The target was a protein adenylyltransferase, a type of enzyme that attaches AMP to other proteins. Its binding site combined an acidic patch, spread over strands and loops, with hydrophobic surfaces on nearby helices and loops.

Target sequence: MYVIETLRRHGKEIRERFSVRRMGVFGSYARGDQREGSDVDILVEFDKPTFDNFMDLSIYLKDLLGKEVDLVTPNSLSPYIRPMVEKEVVWCG

The binder was an antibody Fv with this starting sequence: VH: QVQLVQSGAEVKKPGASVKVSCKASGYTVGSYRIHWVRQAPGQGLEWVGWIRLDSIQIFYAQKFRGRVTMTRDTSISTAYMELSRLRSDDTAVYYCARLLSRRVYRALAYWGRGTLVTVSS VL: QAVLTQPPSVSGAPGQRVTISCTGSSSNTEAFALVHWYQQLPGTAPKLLIYGNNKRPSGVPDRFSGSKSGTSASLAITGLQAEDEADYYCQSNDEFLNITVFGGGTQLTVL

The predicted pose of the binder on its target:
């Protein structure tokens, strides 16, 4: 399974359906050291950050990837991990 | 079945630190956030923060930033919460809890029995 | 910061219906989309009672129900029983700030 490639292939749909400005993968799936059952850590910037967009995107990504997704926004990142996330994120569009 | 087993009660003096443990079992450990919630005697529930065992993701409530440190030991499926520069008003039962689901409905379904931390001079 | 306000206490007679309210501050209308409820018996850890506004975990009797309208959520207990005497907490999250918030708690007394 190629998570980053799959997300890139669906980029237009994701941007249009969920008002996503930019989305990237970080954590184990960005580094390539994921374990079986690891969540896919996804950083999302919304044009319109609504609960419906957040939840609908989470559900969509789980279905699309067949994996659990940890969907976070820039403002929900802890200050302790933000620099590491910003260094390792792989943007998908 | 999901179990969260916490370390035993602690008595500390003001200015000291305490480190409480929470050993998780009965599920795929590390995939879920472990939340820490405290309750002072006769008071309500107060959220301290959360940690994931399988990633660097940690979040501390604003009130505790600078005094709380959460760590993990994945080899024994254990989360830790350390609170430093203890004051008498840190006397509380400290609970660890796991979410019902990994991300949807961030409700705390599984709770440890709690660890009483008493801070007295 | 978001605040969840509960009445400090409520009471009812056995067999009756009581409700416990949980009202969110208006700091962000999206911050209180989902409200969860906990029962805490004396000397024990909280127990999840209702999640996602109105869903019951396995093992919770159907006389416990939840609802939500706008920034106000409600826990209803019908057929009140002596063992329902406990503290009840609502909880919600601000998903965009990654914050978890508990209400102040409501002490239910069964007369």
């Amino acid at each position: 399974m190629y998570v980053i490639e799959t997300l890139r292939r669906h980029g237009k749909e994701i941007r249009e359906r969920f008002s996503v400005r930019r989305m990237g993968v970080f954590g184990s799936y960005a580094r390539g050291d994921q374990r079986e059952g690891s969540d896919v850590d996804i950083l999302v910037e919304f044009d319109k950050p609504t609960f419906d967009n957040f939840m609908d995107l989470s559900i969509y990504l789980k279905d699309l990837l067949g994996k659990e997704v940890d969907l976070v926004t820039p403002n929900s990142l802890s200050p302790y991990i933000r620099p590491m996330v910003e260094k390792e994120v792989v943007w998908c569009g | 079945q999901v179990q969260l087993v916490q370390s035993g009660a602690e008595v500390k003096k003001p200015g000291a630190s305490v480190k409480v443990s929470c050993k998780a079992s009965g599920y795929t450990v590390g995939s879920y956030r472990i939340h820490w919630v405290r309750q002072a005697p006769g008071q309500g529930l107060e959220w301290v923060g959360w940690i994931r065992l399988d990633s660097i993701q940690i979040f501390y409530a604003q009130k505790f930033r600078g005094r709380v440190t959460m760590t993990r030991d994945t080899s024994i499926s254990t989360a830790y919460m350390e609170l430093s520069r203890l004051r008498s008003d840190d006397t509380a039962v400290y609970y660890c809890a796991r979410l019902l689901s990994r991300r949807v409905y961030r409700a705390l379904a599984y709770w440890g029995r709690g660890t009483l931390v008493t801070v007295s001079s | 910061q978001a605040v969840l306000t509960q009445p400090p206490s409520v009471s009812g007679a056995p067999g009756q219906r009581v409700t416990i309210s949980c009202t969110g501050s208006s700091s962000n209308t999206e911050a209180f989309a989902l409200v969860h409820w906990y029962q805490q018996l004396p000397g024990t850890a909280p127990k999840l009672l209702i999640y996602g506004n109105n869903k019951r975990p396995s093992g919770v009797p159907d006389r416990f129900s939840g609802s939500k309208s706008g920034t106000s959520a409600s826990l209803a207990i019908t057929g009140l029983q002596a063992e329902d005497e406990a503290d009840y907490y609502c909880q919600s999250n601000d998903e965009f700030l990654n914050i978890t918030v508990f209400g102040g708690g409501t002490q239910l007394t069964v007369l």

Residues are numbered sequentially along each chain, not by an antibody convention. Every effect reported here rests on an assessment of a predicted interface, so structures and outcomes alike were computed, not measured.

At the start, heavy Arg33, Arg52, Arg102 and Arg103 formed salt bridges with the acidic patch of target Asp39, Asp41 and Asp70. Heavy Ile56 and Gln57 lay against target Phe26, Ile81 and Met84, while the light chain covered the region around target Phe51, Phe54 and Ser76. Each trial was made from the current lead, the best design so far, and compared with it.

The first trial, heavy S55K, greatly reduced predicted binding. The serine, in CDR-H2, had only grazed target Asp41, and with lysine the complex could not be placed reliably. A positive charge might seem to suit a nearby aspartate, but the long side chain may have lacked room.

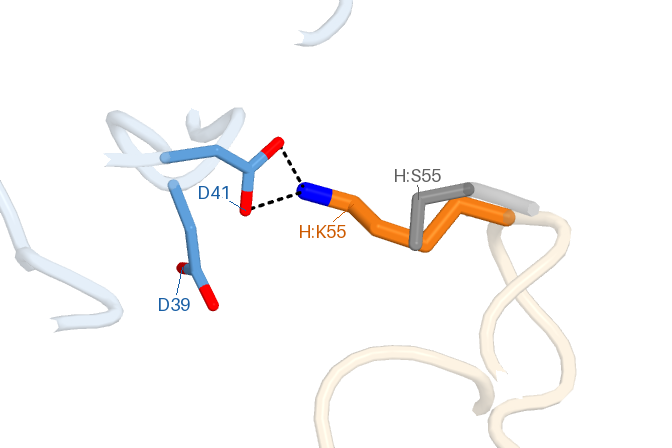
Heavy S55K near target Asp39 and Asp41, with the old side chain gray, the new one orange and target residues blue. Each close-up shows one of several predicted models, with close polar atoms joined by dashes; the text counts only contacts that most of the models share.

With light N98Q, the modelled interface deteriorated. This CDR-L3 asparagine had rested against target Ser76 and hydrogen-bonded to its backbone. Glutamine carries the same amide one carbon farther out, which may have spoiled that fit, although the variant gave no dependable structure to check.

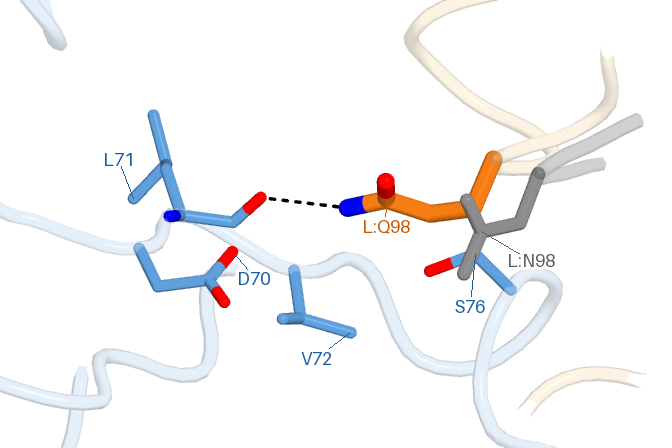
Light N98Q with target Asp70, Leu71, Val72 and Ser76.

Heavy R102S improved predicted binding and became the current lead. In CDR-H3, the arginine had paired with target Asp39, bonded to the Gly37 backbone and touched Glu68, whereas serine made no lasting contact. Its neighbours rearranged: heavy Arg103 moved a salt bridge from target Asp70 to Glu68, and heavy Arg106 took up Asp70. The smaller residue perhaps let a loop crowded with arginines settle.

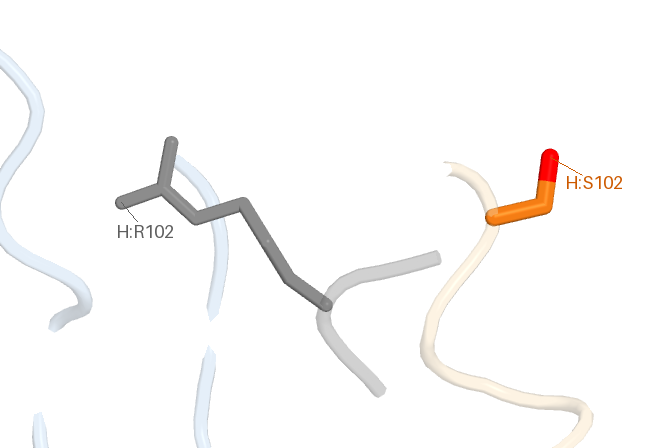
Heavy R102S, with the old binder laid onto the new pose and no target residue close enough to draw.

After heavy D54S, the modelled interface deteriorated sharply. The CDR-H2 aspartate had only brushed target Asp39, and serine held no steady contact. Heavy Arg52 gained a salt bridge to target Asp39, while heavy Gln57 left target Phe26. These shifts hardly explain so large a loss, though the aspartate may have helped shape its loop.

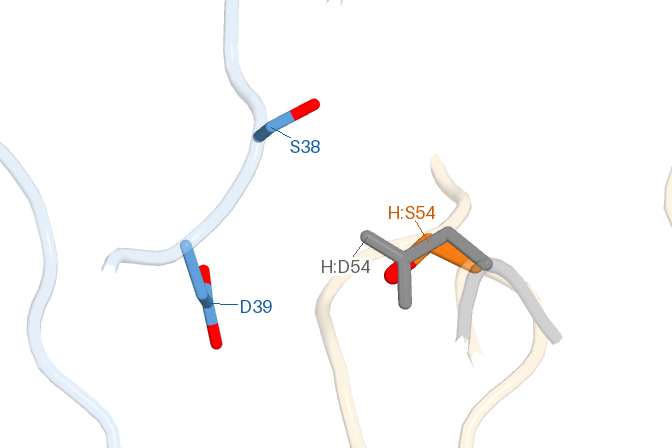
Heavy D54S beside target Ser38 and Asp39.

Heavy R52N + R103E reduced predicted binding severely. Heavy Arg52 had formed salt bridges with target Asp41 and Asp70, and heavy Arg103 with target Asp39 and Glu68. The variant had no trustworthy docking. Removing two positive charges and adding a negative one plausibly suited the acidic patch poorly, but the two effects could not be separated.

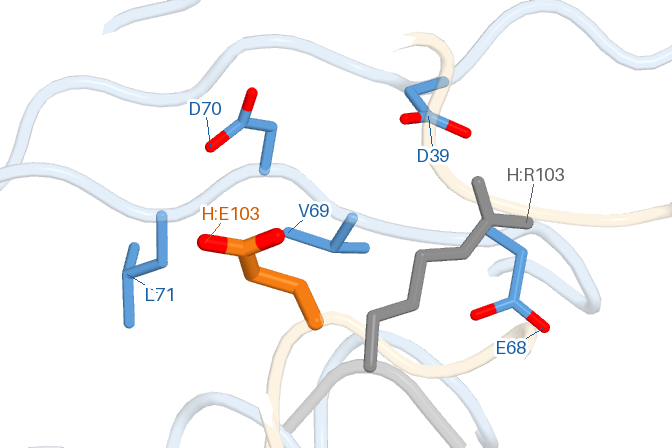
Heavy R103E with target Asp39, Glu68, Val69, Asp70 and Leu71.

With heavy R52K + Q57L, the modelled interface improved, and both CDR-H2 substitutions were carried forward. Lysine reached target Asp39 as well as the arginine's partners, Asp41 and Asp70. Leucine stayed against target Phe26 but gave up the glutamine's contact with Ile81 and hydrogen bond to Asp41. Nearby, heavy Ile56 shifted from target Ile81 to Val85. A compact charged tip among carboxylates and a nonpolar side chain beside an aromatic ring both make chemical sense, and either could have supplied the gain.

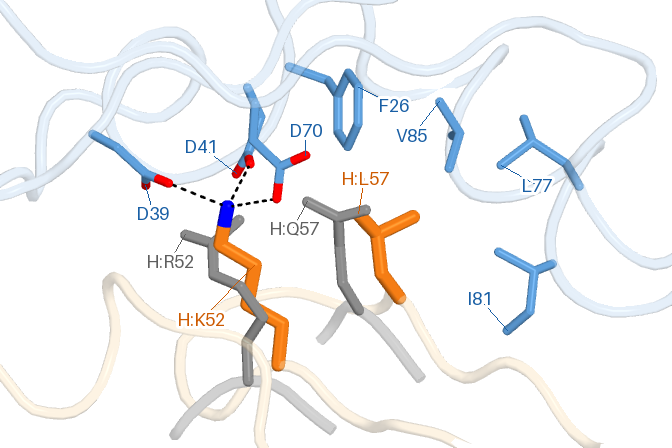
Heavy R52K + Q57L among target Phe26, Asp39, Asp41, Asp70 and Ile81.

The next trial, heavy S31R + I56G, left predicted binding much reduced. In CDR-H1, the serine had hydrogen-bonded to the backbone of target Gly37 and Asp39, whereas arginine sat near the like charge of target Arg35. Glycine lost the isoleucine's packing against target Met84 and Val85. Repulsion and lost hydrophobic contact may both have contributed.

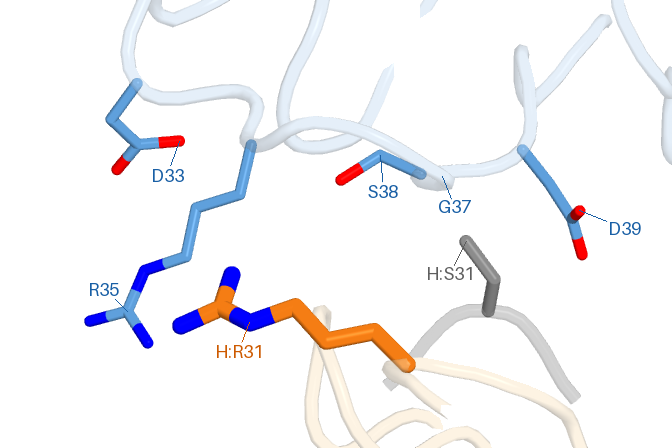
Heavy S31R near target Asp33, Arg35, Gly37, Ser38 and Asp39.

On its own, heavy S31R reduced predicted binding, though less severely. Here arginine kept the bond to target Gly37 and formed a salt bridge with Asp39, but lost the serine's bond to the Asp39 backbone and its contact with Ser38. A small polar residue apparently fitted this target loop better. The milder outcome also suggested that removing heavy Ile56 had added to the previous loss.

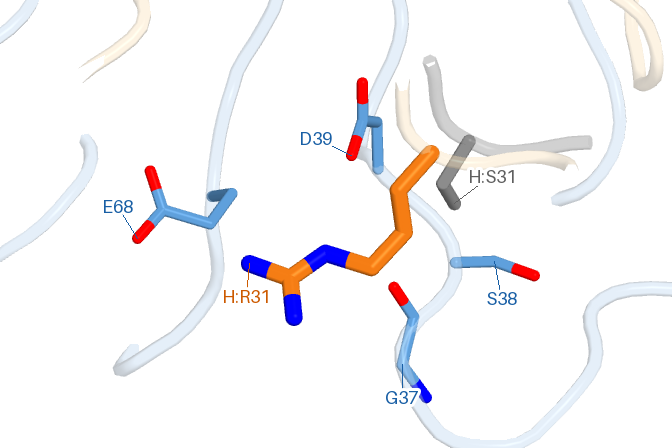
Heavy S31R with target Gly37, Ser38, Asp39 and Glu68.

Heavy K52R + S101R made the modelled interface deteriorate. Restoring arginine at heavy position 52 kept the salt bridges to target Asp41 and Asp70 but dropped Asp39. At heavy position 101, old and new residues alike only skimmed target Glu68. This was consistent with a preference for lysine at 52, although another arginine in CDR-H3 could also have been costly.

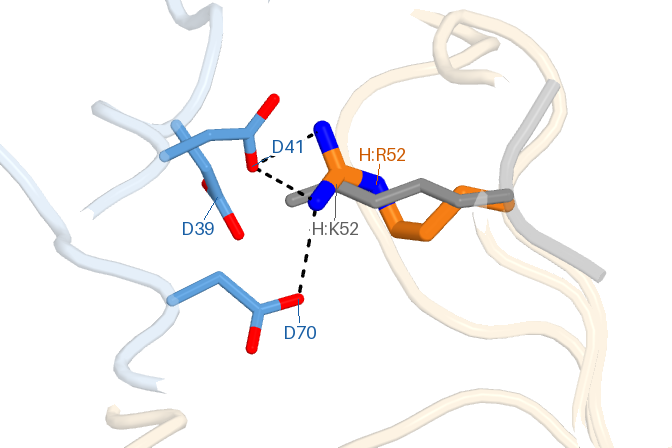
Heavy K52R facing target Asp39, Asp41 and Asp70.

Heavy T28S left predicted binding essentially unchanged, and the current lead stood. The CDR-H1 threonine had lain against target Gly37, while serine made only a glancing contact with Glu36. Threonine's extra methyl group seemed to matter little.

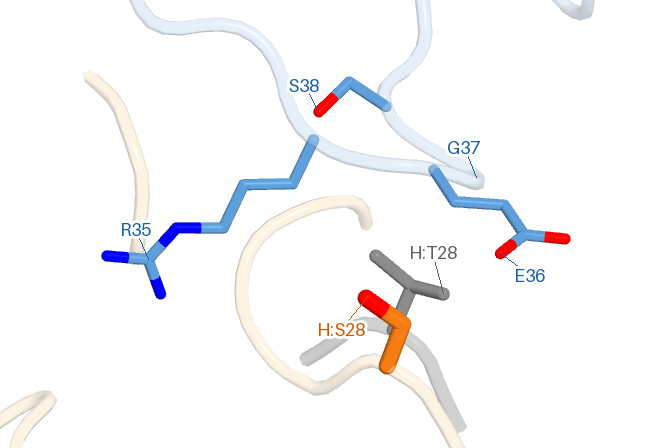
Heavy T28S beside target Arg35, Glu36, Gly37 and Ser38.

With light F96S, the modelled interface deteriorated markedly. This CDR-L3 phenylalanine had nestled among target Phe46, Pro49, Thr50, Phe51, Phe54 and Thr73, whereas serine scarcely reached Asn75. A small hydroxyl group cannot fill the space of an aromatic ring, so the design probably lost a major hydrophobic anchor.

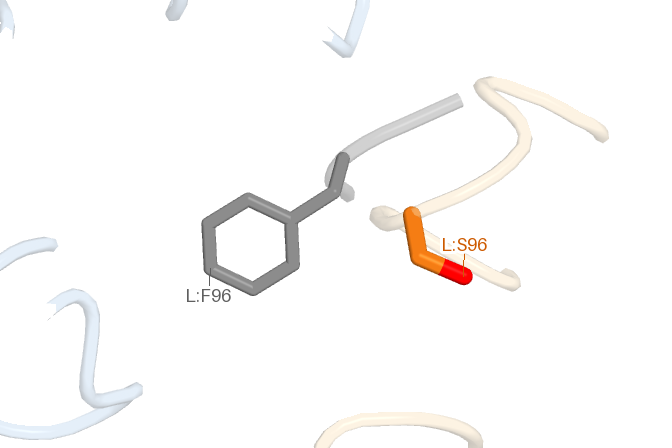
Light F96S, with the old binder laid onto the new pose and no target residue near enough to show.

After heavy R106M, predicted binding was about the same, and the substitution was not kept. The CDR-H3 arginine had paired with target Asp70, bonded to the Leu71 backbone and touched Phe54. Methionine kept none of this. A new salt bridge between heavy Arg103 and target Glu68 may have compensated, or Asp70 may already have had enough positive partners.

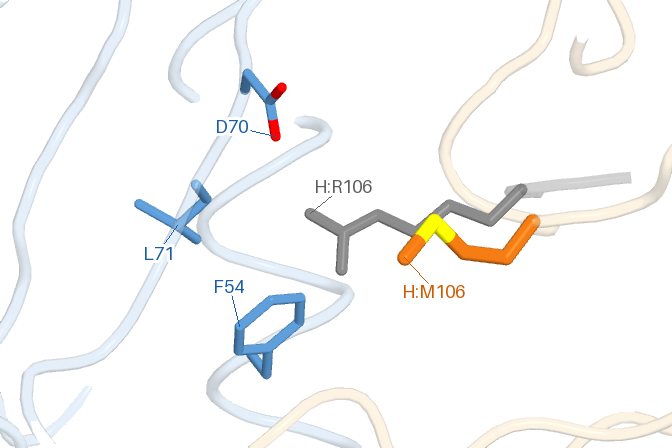
Heavy R106M with target Phe54, Asp70 and Leu71.

Heavy T28L + L57V reduced predicted binding. The two positions kept their respective contacts with target Gly37 and Phe26, while light Phe96 lost its packing against target Thr73. The shorter, branched valine may have fitted less snugly, but the contacts did not reveal which substitution was responsible.

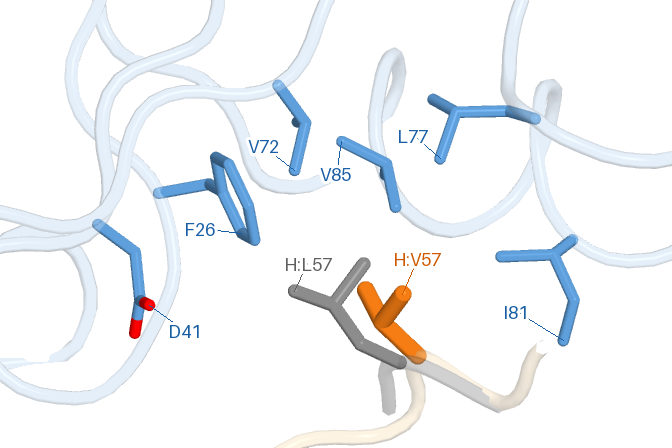
Heavy L57V among target Phe26, Val72, Leu77, Ile81 and Val85.

When heavy L57H was tried, the modelled interface deteriorated. Histidine touched target Ile81 as well as Phe26, and neighbouring heavy residues gained contacts with target Ser78. However, heavy Ile56 moved from target Val85 back to Ile81, and heavy Phe59 and Arg106 lost packing on target Ser76 and Phe54, respectively. The arrangement resembled the earlier one with glutamine, suggesting that this largely hydrophobic spot preferred leucine to a polar side chain.

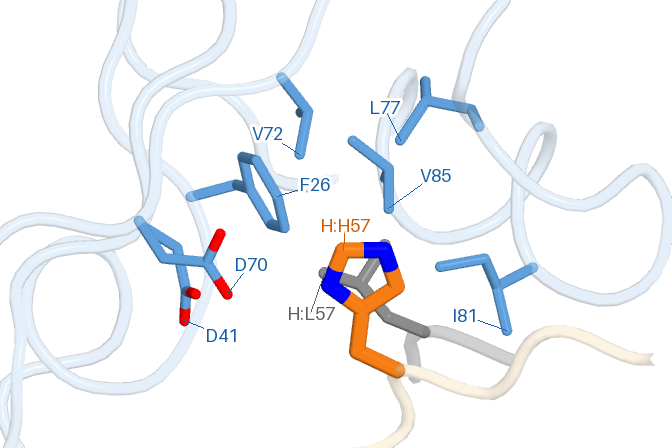
Heavy L57H among target Phe26, Asp41, Leu77, Ile81 and Val85.

The trial of heavy S55Y + S101E gave reduced predicted binding. Tyrosine packed against target Phe26 and Glu88, where serine had made almost no contact. Glutamate, like the serine before it, merely brushed target Glu68, and light Phe96 lost contact with target Phe51. Bulk at heavy position 55, as suspected with lysine, or a negative charge near the acidic patch could have outweighed the new packing.

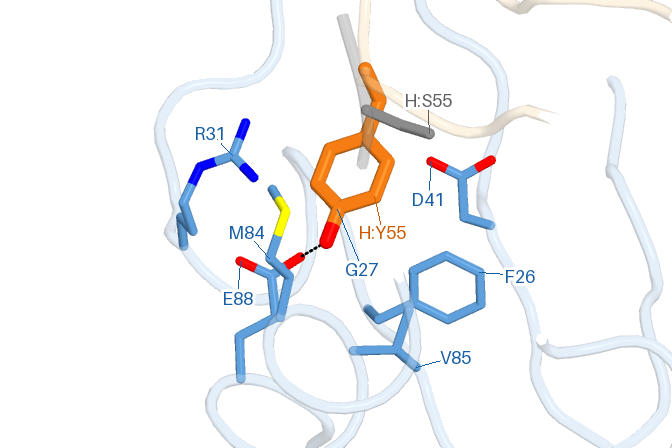
Heavy S55Y with target Phe26, Arg31, Asp41, Met84 and Glu88.

With heavy R103S, the modelled interface improved, and this variant became the current lead. Arginine had formed a salt bridge with target Asp39 and leaned on Glu68. Serine instead hydrogen-bonded to target Glu68 and the Val69 backbone, using both its hydroxyl and its own backbone. CDR-H1 also gained contacts, heavy Thr28 and Val29 with target Arg35, and heavy Tyr32 with target Asp39. The short side chain probably let CDR-H3 lie closer along the target strand.

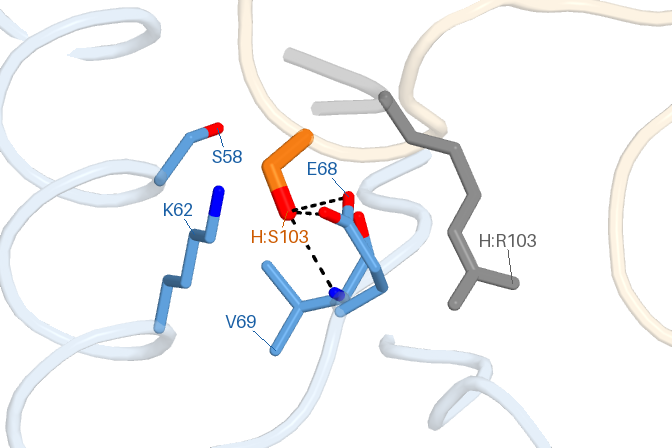
Heavy R103S with target Ser58, Lys62, Glu68 and Val69, the old binder laid onto the new pose.

Heavy V104M + light N98L reduced predicted binding. Methionine kept the valine's contact with target Met55 and added Ile59. Leucine packed against target Val72 and Ser76 but lost the asparagine's hydrogen bonds to Ser76, and heavy Asp54 came near the like charge of target Asp39. The lost bonds were a plausible cause, given the earlier result with glutamine, although neither substitution was tested alone.

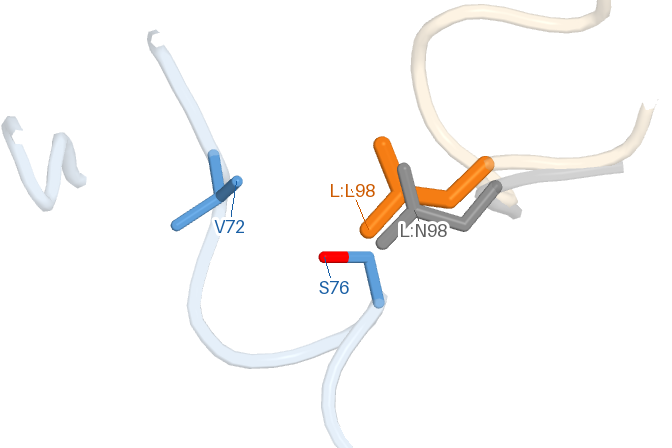
Light N98L beside target Val72 and Ser76.

The best design overall carried heavy R52K + Q57L + R102S + R103S and the original light chain. Its predicted binding was greatly improved over the start, and its interface was modelled with confidence.

Final sequence: VH: QVQLVQSGAEVKKPGASVKVSCKASGYTVGSYRIHWVRQAPGQGLEWVGWIKLDSILIFYAQKFRGRVTMTRDTSISTAYMELSRLRSDDTAVYYCARLLSSSVYRALAYWGRGTLVTVSS VL: QAVLTQPPSVSGAPGQRVTISCTGSSSNTEAFALVHWYQQLPGTAPKLLIYGNNKRPSGVPDRFSGSKSGTSASLAITGLQAEDEADYYCQSNDEFLNITVFGGGTQLTVL

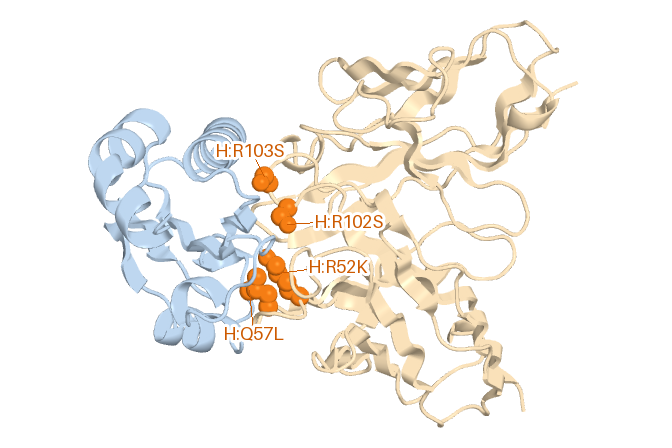
The whole final complex, with the target pale blue, the binder pale orange and side chains that differ from the start as orange spheres.

Taken together, the predictions favored well-placed positive charge at the acidic patch. Heavy Lys52 reached target Asp39, Asp41 and Asp70, accompanied by heavy Arg33, which was never varied, and heavy Arg106, which could be replaced by methionine with little effect. At heavy positions 31, 102 and 103, serine fared better than arginine, even when arginine made a salt bridge. In the final model, these small polar residues hydrogen-bonded along target Gly37 to Asp39 and Glu68 to Val69.

On the hydrophobic surfaces, the predictions favored an aromatic ring at light position 96, among target Phe46, Phe51 and Phe54. They also leaned toward heavy Ile56 against target Met84 and Val85 and heavy Leu57 against target Phe26, though part of that evidence came from paired substitutions. Light Asn98, bonded to target Ser76, appeared worth keeping, as did heavy Asp54, which paired with target Arg31 in the final model. The changes to avoid were shrinking the hydrophobic anchors, enlarging heavy Ser55, and adding long basic side chains simply because an acidic residue lay nearby.